Nanobody mutations on a helical surface of a Lactococcus garvieae Spx/MgsR protein

The surface this nanobody covers is mostly helical, with a few adjoining loop residues, and it mixes nonpolar side chains with glutamates and uncharged polar groups. It belongs to the Spx/MgsR family RNA polymerase-binding regulatory protein of Lactococcus garvieae.

The target sequence, which may be one domain of the protein: MIKIYTTSSASSRKAIDWLVSHNLNFKEINWKSHSMTMEEFFKILSLTEKGISEIISKKCLAYHTFSTSLNNLTLEEVFMCVQAQKALLRVPLIFDEHHLQVGFNSDDIRQFIPREVRKVKRNY

The starting nanobody: QVQLQESGGGLVQAGGSLRLSCAASGRTSSISLIGWFRQAPGKEREFVATVFLRTGLPVYADFVKGRFTLSRDNAKNMVYLQMNSLKPEDTAVYYCGAAERLNAANILADIAYWGQGTQVTVSS

Computed backbone of the complex, before any changes:
């Protein structure tokens, strides 16, 4: 099951439009009005290649202070910071059991197309 | 046990400033986080600003938008909230709160100790 955390941003709309146009089942979650569980946050981190830096926005007001302390924070503290200062999370954040896409990239988002569907198209 | 006592509330005109103080006493070595919360009439208590005591990292609610600054004096076991550019919607009872453990879905849910509150009223 694909889940996507969104805001009102253009990149979030592009990601949603892409998923709809490809007839993929997904659950959209508005990041500003909803909370992420600590279990889900750790799951998302487990899908990263480089760790927390992949999902943290460098553009937000809180980033400078957050980044100077990051080496000293526990994972629980990192989670609490992200929940309290929601601009810290890069959105759209798109994931399922095995795949993660941070932000919208029209090539990388193809990883969410089921492998059997990709095989059929290629053989066609 | 931890005891928390707020001070510094009052009546101020829109655009004005106030400085809230929180004095902590008792078994303060068990506290991992301390900060400020507020409750307007008919509304639920909400997170304003807090600091992780292990790292000194301040965390602010998004609505603060740089208007409030949290600081502390470890020698006196004091935490301060400097509130600038106050708006009528900042009118609330402001509470000092402290947590021992960080294991809930958000900072407010982890608070184990509360002060009695101090009234802040911002007139238009």
């Amino acid at each position: 099951m694909i889940k996507i955390y969104t805001t009102s941003s253009a990149s979030s709309r592009k990601a949603i439009d892409w998923l709809v146009s490809h007839n993929l089942n997904f659950k959209e979650i508005n990041w500003k009005s909803h909370s992420m569980t600590m279990e889900e946050f750790f799951k998302i981190l487990s899908l990263t290649e480089k760790g927390i830096s992949e999902i943290i926005s460098k553009k937000c007001l809180a980033y400078h202070t957050f980044s100077t302390s990051l080496n000293n924070l526990t994972l629980e503290e990192v989670f609490m910071c992200v929940q309290a200062q929601k601009a810290l999370l890069r959105v759209p954040l798109i994931f399922d059991e095995h795949h993660l896409q941070v932000g919208f990239n029209s090539d990388d988002i193809r990883q969410f197309i089921p492998r059997e569907v990709r095989k059929v198209k290629r053989n066609y | 046990q931890v005891q928390l006592q707020e001070s510094g509330g009052g009546l101020v005109q829109a655009g004005g400033s106030l400085r809230l103080s929180c004095a902590a006493s008792g078994r303060t070595s068990s506290i991992s986080l301390i900060g400020w919360f507020r409750q307007a009439p008919g509304k639920e208590r909400e997170f304003v600003a807090t600091v992780f005591l292990r790292t000194g990292l301040p965390v602010y609610a998004d609505f603060v938008k740089g208007r409030f600054t949290l600081s502390r004096d470890n020698a006196k076991n004091m935490v301060y909230l400097q509130m600038n550019s106050l708006k009528p919607e900042d009118t609330a009872v402001y509470y000092c709160g402290a947590a021992e453990r960080l294991n809930a879905a958000n900072i407010l849910a982890d608070i184990a100790y509360w002060g009695q509150g101090t009234q802040v009223t911002v007139s238009s």

Residues are numbered sequentially along each chain, not by an antibody scheme. Nothing here is measured: the structures are predicted, and the effect of each mutation is inferred from how the prediction rates the interface.

At the start, the binder's CDR2 lies across target Thr65, Ser69, Asn72, Leu73, Glu77, Cys81 and Gln85, while CDR3 meets Glu77, Met80 and Gln83. From the framework, Phe47 rests on target Ala84 and the Tyr60 backbone hydrogen-bonds to target Gln85. Each mutant is made from, and compared with, the best design so far, called the incumbent. All mutations are in the binder.

1. The first mutant combines p.Leu102Asn and p.Ala105Tyr in CDR3. Leu102 lies against target Glu77 and Met80, and the Ala105 backbone hydrogen-bonds to target Gln83. Predicted binding is greatly reduced, and the nanobody can no longer be placed with confidence. A polar amide may be a poor substitute for leucine beside a methionine, or the tyrosine may not fit, but the two effects cannot be separated.

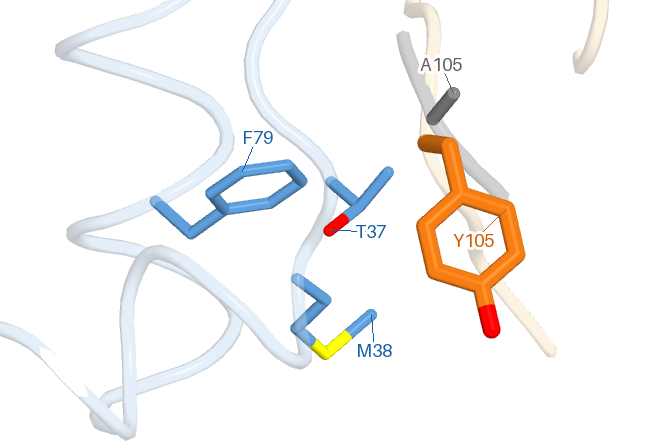
The p.Ala105Tyr site, with the old side chain in gray, the new one in orange, and target Thr37, Met38 and Phe79 in blue. In every panel, a dashed line is a polar contact in that particular model; the text goes by what most predictions agree on, which may be fewer bonds.

2. The mutation p.Ala104Gly removes a CDR3 methyl group from a residue that only grazes target Met38, Phe79 and Met80. Predicted binding is improved, and this mutant becomes the incumbent. Glycine grazes the same residues, so the contacts do not explain the gain. Its greater backbone freedom may let the loop settle more comfortably. Gly104 is carried forward.

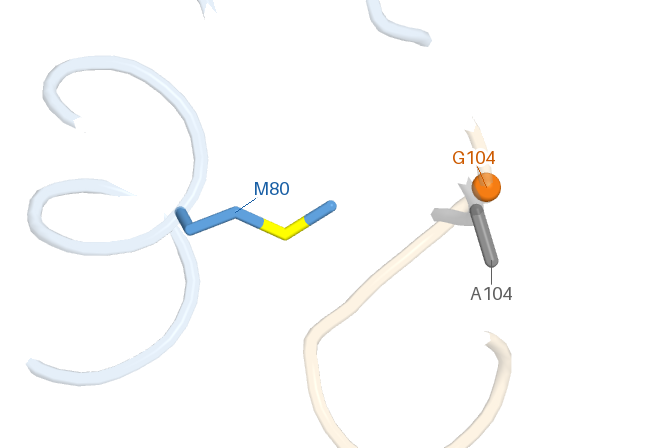
The p.Ala104Gly site beside target Met80.

3. Next, p.Leu102Tyr and p.Gly104Tyr put two aromatic rings into CDR3. The leucine rests on target Glu77 and Met80, and the glycine skims Met38, Phe79 and Met80. The mutant is far inferior by the score. Tyr102 keeps the leucine's partners, and Tyr104 brushes only Met80. Elsewhere, binder Ile107 gains target Ala84 while binder Thr55 loses target Leu73. The rings find no new partners, and their bulk may shift the nanobody on the surface.

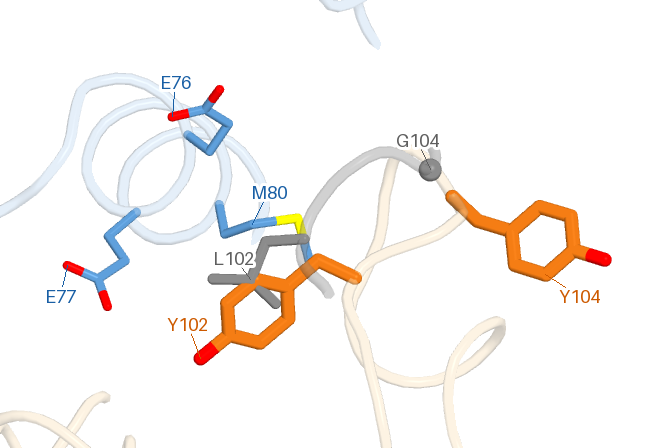
The p.Leu102Tyr and p.Gly104Tyr sites with target Glu76, Glu77 and Met80.

4. With p.Asn103Asp, a CDR3 amide in marginal contact with target Met38 and Met80 becomes a carboxylate. Predicted binding is essentially unchanged, and the incumbent stays. Aspartate makes the same faint contacts. The two side chains are nearly alike in shape, and the position is probably exposed enough for water to accommodate the charge.

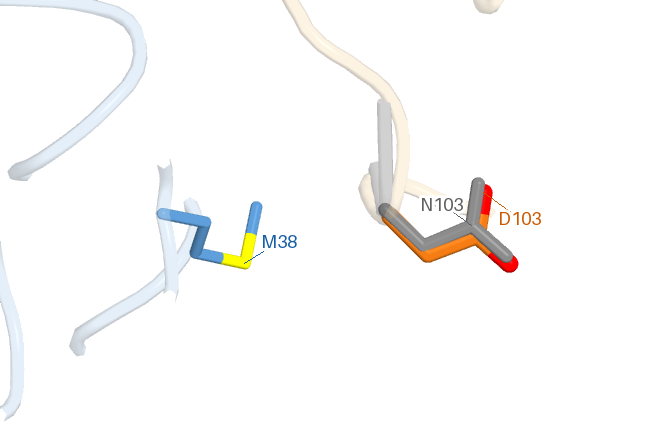
The p.Asn103Asp site next to target Met38.

5. The mutation p.Ile107Pro replaces a CDR3 isoleucine that sits against target Met80. Predicted affinity decreases sharply. Proline keeps Met80 and adds target Ala84, and binder Phe52 now reaches Met80 as well, so the contacts give no reason for the loss. Proline restricts the backbone and lacks an amide hydrogen, either of which might be costly in this sequence.

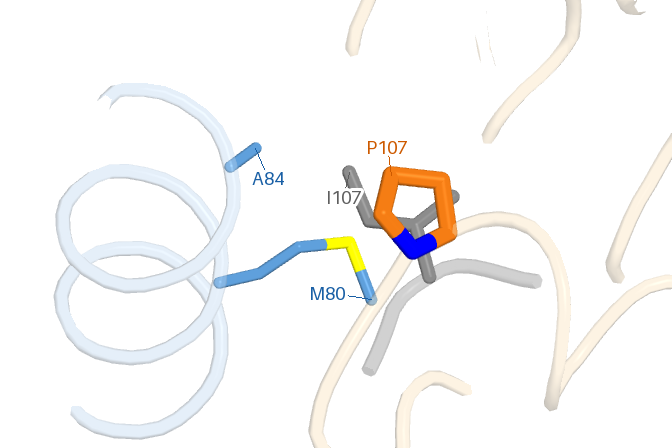
The p.Ile107Pro site with target Met80 and Ala84.

6. This mutant pairs p.Leu102Phe with p.Ala105Ser, changing the leucine on target Glu77 and Met80 and the alanine whose backbone bonds to target Gln83. The pair is predicted to be very harmful. Yet Phe102 has the same partners and Ser105 keeps the hydrogen bond, leaving no lost contact to blame. A rigid ring may fit less well than a branched chain, though the serine hydroxyl could also carry a cost.

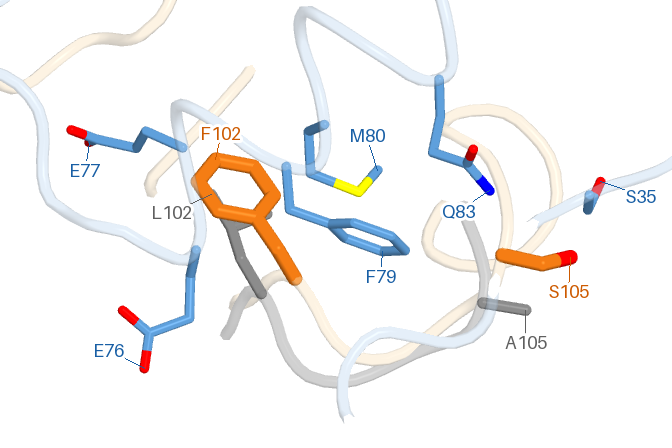
The p.Leu102Phe and p.Ala105Ser sites among target Ser35, Glu76, Glu77, Phe79, Met80 and Gln83.

7. Here p.Val59Thr in CDR2 accompanies p.Leu102Glu in CDR3. Val59 leans on target Gln85, and Leu102 on target Glu77 and Met80. Predicted binding is severely reduced, with no reliable arrangement of the complex. A carboxylate placed beside target Glu77, with Glu76 close by, would be expected to be repelled. That makes Glu102 the likelier culprit, although the threonine is not tested alone.

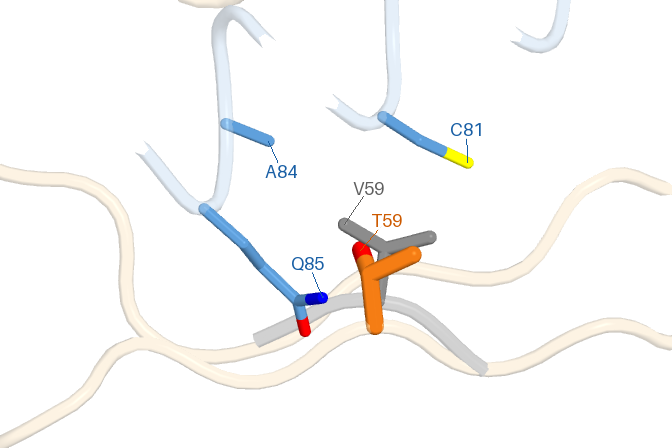
The p.Val59Thr site with target Cys81, Ala84 and Gln85.

8. The mutation p.Thr55Ile makes a CDR2 residue touching target Asn72 and Leu73 larger and wholly nonpolar. The mutant is inferior by the score. Ile55 holds Leu73 but loses Asn72. Binder Asp62 now meets target Gln85 and hydrogen-bonds to the backbone of target Lys86 and Ala87, while in CDR3 Leu102 leaves target Glu77 and Ile107 leaves target Met80. Such distant changes suggest that the nanobody rocks on the surface, gaining at one edge less than it gives up at the other.

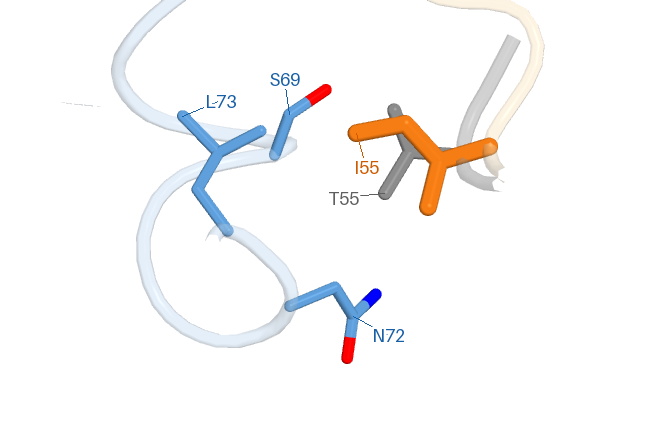
The p.Thr55Ile site with target Ser69, Asn72 and Leu73.

9. Two leucines change in p.Leu57Arg and p.Leu102Trp. The first, in CDR2, covers target Thr65, Ser69 and Leu73, and the second contacts target Glu77 and Met80. There is a large decrease in predicted affinity, and the placement of the nanobody becomes uncertain. Arginine would bring a charge onto a partly nonpolar patch, and tryptophan may be too big for position 102. Either could be enough.

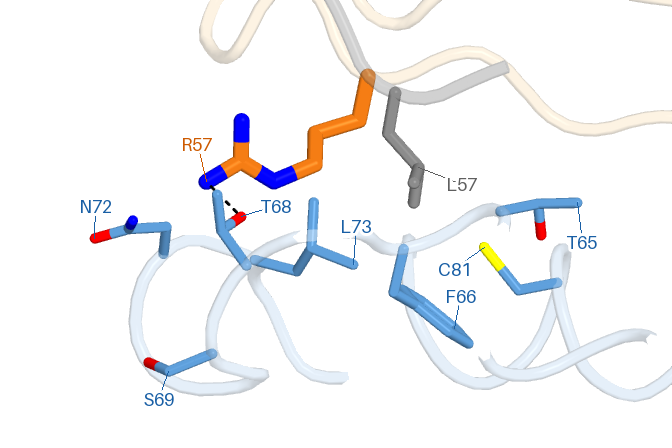
The p.Leu57Arg site among target Thr65, Phe66, Thr68, Ser69, Asn72, Leu73 and Cys81.

10. The mutations p.Phe52Tyr and p.Leu102Phe alter two neighbours of target Glu77. Phe52 in CDR2 also touches target Cys81, and Leu102 also touches target Met80. Together they are predicted to be strongly harmful, and no dependable complex emerges. The added hydroxyl at 52 might be buried without a partner. However, Phe102 also appears in mutant 6, which fares badly too, so the tyrosine need not be responsible.

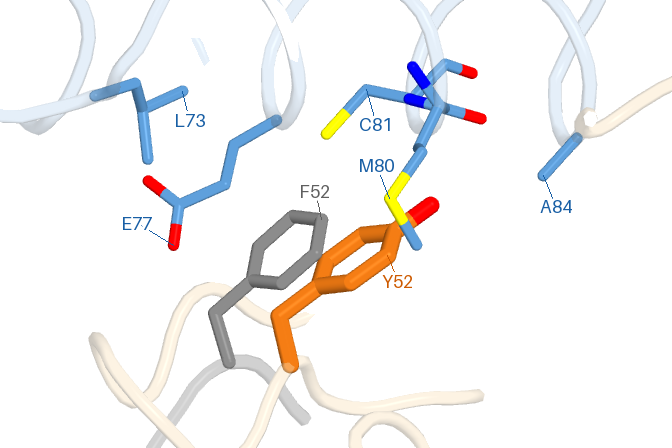
The p.Phe52Tyr site with target Leu73, Glu77, Met80, Cys81 and Ala84.

11. This mutant carries p.Arg54Glu in CDR2 and p.Gly104Met in CDR3. Arg54 forms a salt bridge with target Glu77 and a hydrogen bond to the backbone of target Asn72, whereas Gly104 lies just within reach of target Met38, Phe79 and Met80. Predicted binding is greatly reduced, and the model settles on no trustworthy orientation. Reversing the charge plausibly turns attraction to Glu77 into repulsion, and methionine may also undo whatever glycine does for the loop.

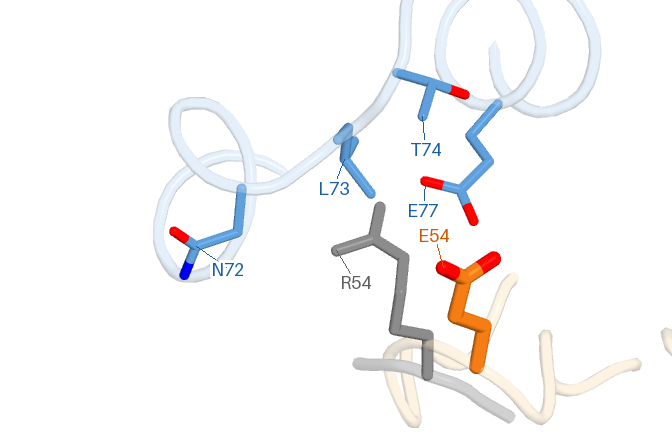
The p.Arg54Glu site with target Asn72, Leu73, Thr74 and Glu77.

12. In p.Leu33Tyr with p.Thr55Ser, a CDR1 leucine with no consistent target contact grows, and the threonine on target Asn72 and Leu73 loses a methyl group. By the score, the result is far inferior. Tyr33 only brushes target Met80, and Ser55 is left in light contact with Asn72 and Leu73. The looser packing at 55 may matter, or the tyrosine may crowd the binder's own loops.

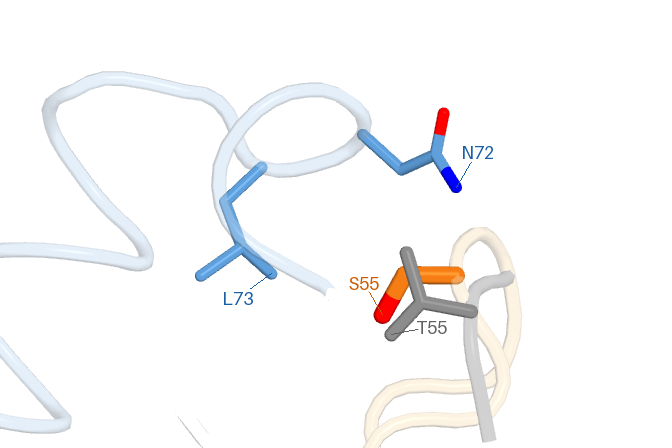
The p.Thr55Ser site beside target Asn72 and Leu73.

13. The single mutation p.Asn106Val changes a CDR3 residue that has only a glancing contact with target Met80. Predicted affinity decreases steeply. Valine makes an equally faint contact with target Ser35 instead, which hardly explains so large an effect. Asparagine readily adopts turn conformations that a beta-branched residue resists, so its role may be to shape the loop.

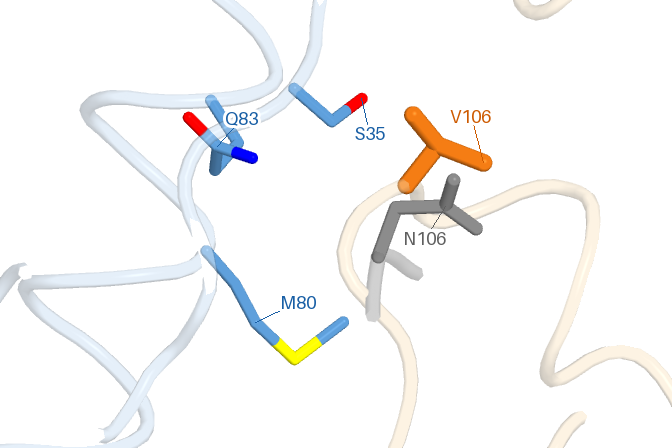
The p.Asn106Val site with target Ser35, Met80 and Gln83.

14. Both p.Thr55Ser and p.Leu57Tyr fall in CDR2, where Thr55 meets target Asn72 and Leu73, and Leu57 meets target Thr65, Ser69 and Leu73. Predicted affinity increases, and both mutations pass into the new incumbent. Tyr57 keeps the leucine's partners and extends to target Phe66 and Cys81. Ser55 retains Asn72, and binder Phe52 picks up Leu73. The ring probably covers this patch more fully than leucine does, perhaps helped by a smaller neighbour, though neither mutation is isolated. Since Ser55 is acceptable here, suspicion in mutant 12 shifts toward Tyr33.

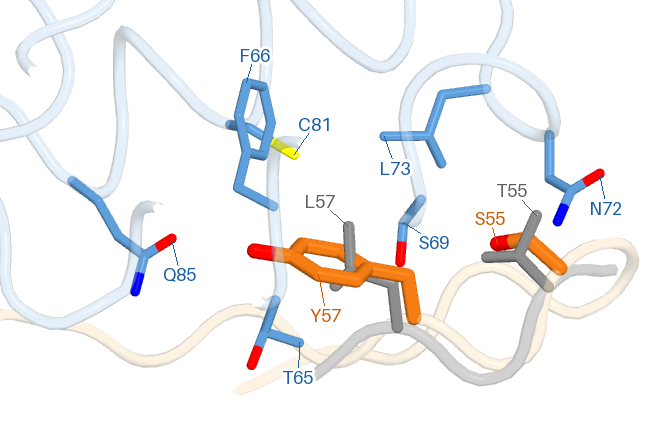
The p.Leu57Tyr and p.Thr55Ser sites among target Thr65, Phe66, Ser69, Asn72, Leu73, Cys81 and Gln85.

15. Now p.Ser32Lys in CDR1 is combined with p.Ile107Pro in CDR3. Ser32 has no stable contact with the target, and Ile107 rests on target Met80. Predicted binding is improved, and the double mutant takes over as incumbent. Lys32 forms a salt bridge with target Glu76, and Pro107 lies on Met80 and Ala84. The neighbours adjust: binder Phe52 trades target Leu73 for Met80, Arg54 adds target Thr74, Ser55 exchanges its contact with target Asn72 for a hydrogen bond to Glu77, and Leu102 loses Met80. Proline alone is predicted to be very harmful in mutant 5, so the salt bridge is an attractive explanation. But CDR2 has also changed since then and may make the proline easier to accommodate.

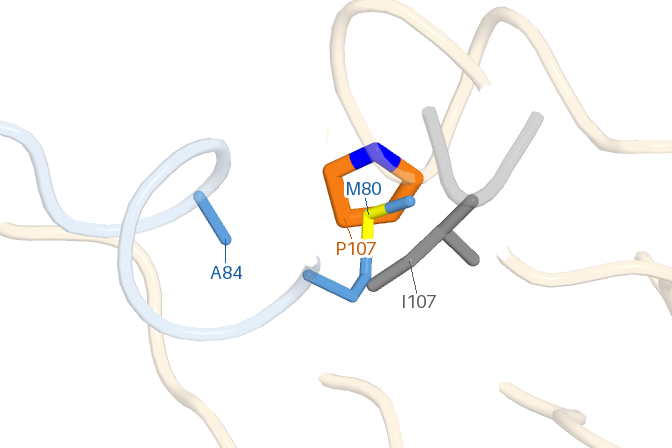
The p.Ile107Pro site alongside target Met80 and Ala84.

16. The mutation p.Asn106Tyr enlarges a CDR3 residue that now skims target Met80 and Gln83. It is predicted to be harmful. Tyr106 lies against Met80, Gln83 and Ala84, and binder Leu102 regains Met80. However, binder Pro107 loses both Met80 and Ala84, and the incumbent's hydrogen bond from the Gly104 backbone to target Gln83 disappears. The ring seems to win its place by displacing the rest of its own loop.

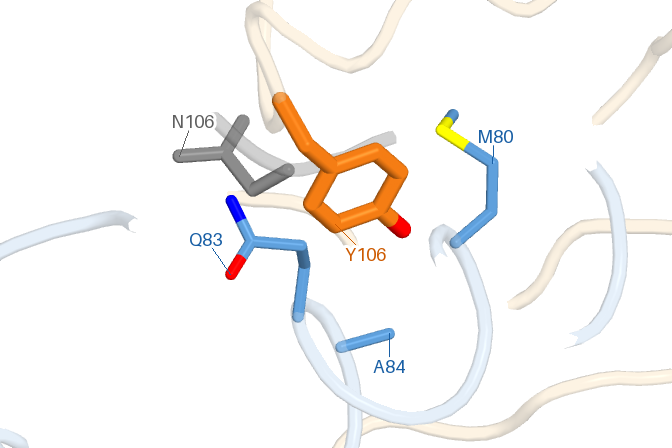
The p.Asn106Tyr site with target Met80, Gln83 and Ala84.

17. This mutant joins p.Phe52Arg to p.Asn106Trp. Phe52 sits on target Glu77, Met80 and Cys81, and Asn106 lightly touches target Met80 and Gln83. Predicted binding is drastically reduced, and the complex is too uncertain for its contacts to be read. Although arginine could in principle pair with Glu77, it would put a charge against methionine and cysteine. Tryptophan may also disturb CDR3, as tyrosine appears to at the same position.

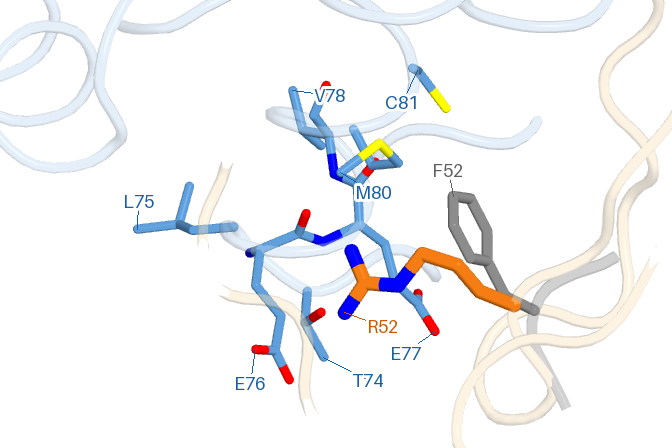
The p.Phe52Arg variant laid onto the earlier design's pose, with target Thr74, Leu75, Glu76, Glu77, Val78, Met80 and Cys81.

18. The mutations p.Arg54Tyr and p.Asn106Ala come together. Arg54 bridges to target Glu77, hydrogen-bonds to the Asn72 backbone and lies along Thr74, while Asn106 grazes target Met80 and Gln83. Predicted affinity decreases. Tyr54 keeps only Thr74, Ala106 makes the same slight contacts as asparagine, and binder Ser55 gains target Leu73 and a backbone hydrogen bond to Glu77. These gains probably fail to repay the loss of arginine's polar interactions, although alanine may also affect the loop.

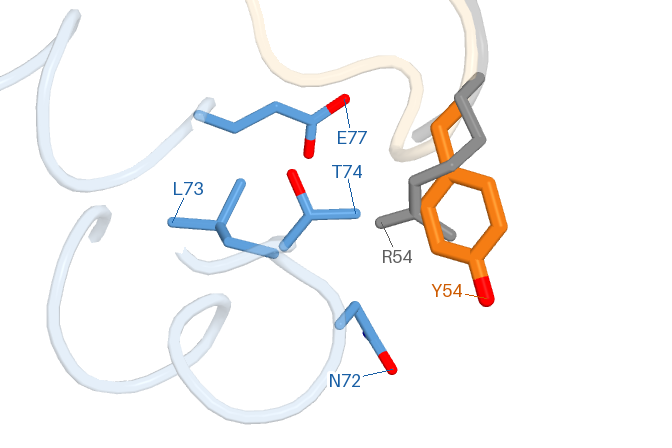
The p.Arg54Tyr site with target Asn72, Leu73, Thr74 and Glu77.

The best design overall is mutant 15, which carries p.Ser32Lys, p.Thr55Ser, p.Leu57Tyr, p.Ala104Gly and p.Ile107Pro. It is far superior to the starting nanobody by the score, and its interface is predicted with confidence.

Its sequence: QVQLQESGGGLVQAGGSLRLSCAASGRTSSIKLIGWFRQAPGKEREFVATVFLRSGYPVYADFVKGRFTLSRDNAKNMVYLQMNSLKPEDTAVYYCGAAERLNGANPLADIAYWGQGTQVTVSS

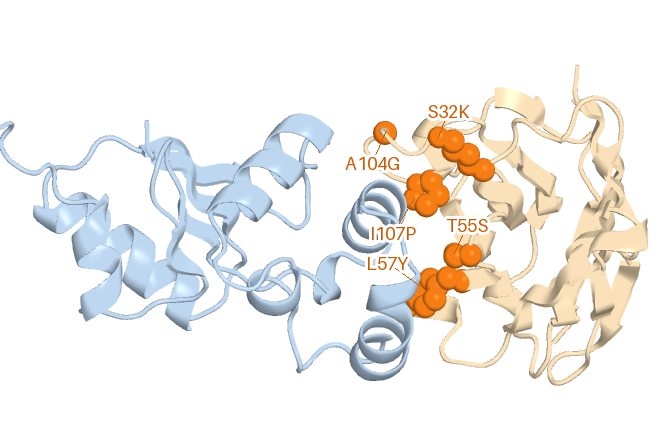
The whole final complex, with the target in pale blue, the binder in pale orange, and the side chains that differ from the start as orange spheres.

Against this target, the predictions favor aromatic packing from CDR2 together with positive charges facing the glutamates. Binder Phe52 covers target Glu77, Met80 and Cys81. Binder Tyr57 spans target Thr65, Phe66, Ser69, Leu73 and Cys81, and hydrogen-bonds to the Phe66 backbone. Lys32 and Arg54 pair with target Glu76 and Glu77 respectively, and a small hydroxyl residue at 55 offers Glu77 a hydrogen bond. Binder Phe47, Val59 and Tyr60 hold the edge at target Ala84 and Gln85, though their individual importance is untested.

In CDR3, the predictions favor modest side chains and an undisturbed loop. Leu102 ends up against target Glu76 and Glu77, the backbones of Gly104 and Ala105 bond to target Gln83, and Pro107 covers target Met80 and Ala84, although proline is favored only in company with the CDR1 and CDR2 mutations. Asn103 rests on target Met38, and aspartate there is predicted to be harmless in the background tested. Asn106 is best kept despite its slight contacts.

The predictions argue against acidic residues facing the target's glutamates, arginine in place of the packing residues at 52 or 57, isoleucine at 55, and bulky side chains at 104 to 106. Every mutant that replaces Leu102 also fares much worse. Most of these warnings, including that one, rest on paired mutations and are less certain than the single changes at 55 and 106. Those single changes show that a new contact can come at the expense of existing ones, so a mutation is best judged across the whole modelled interface.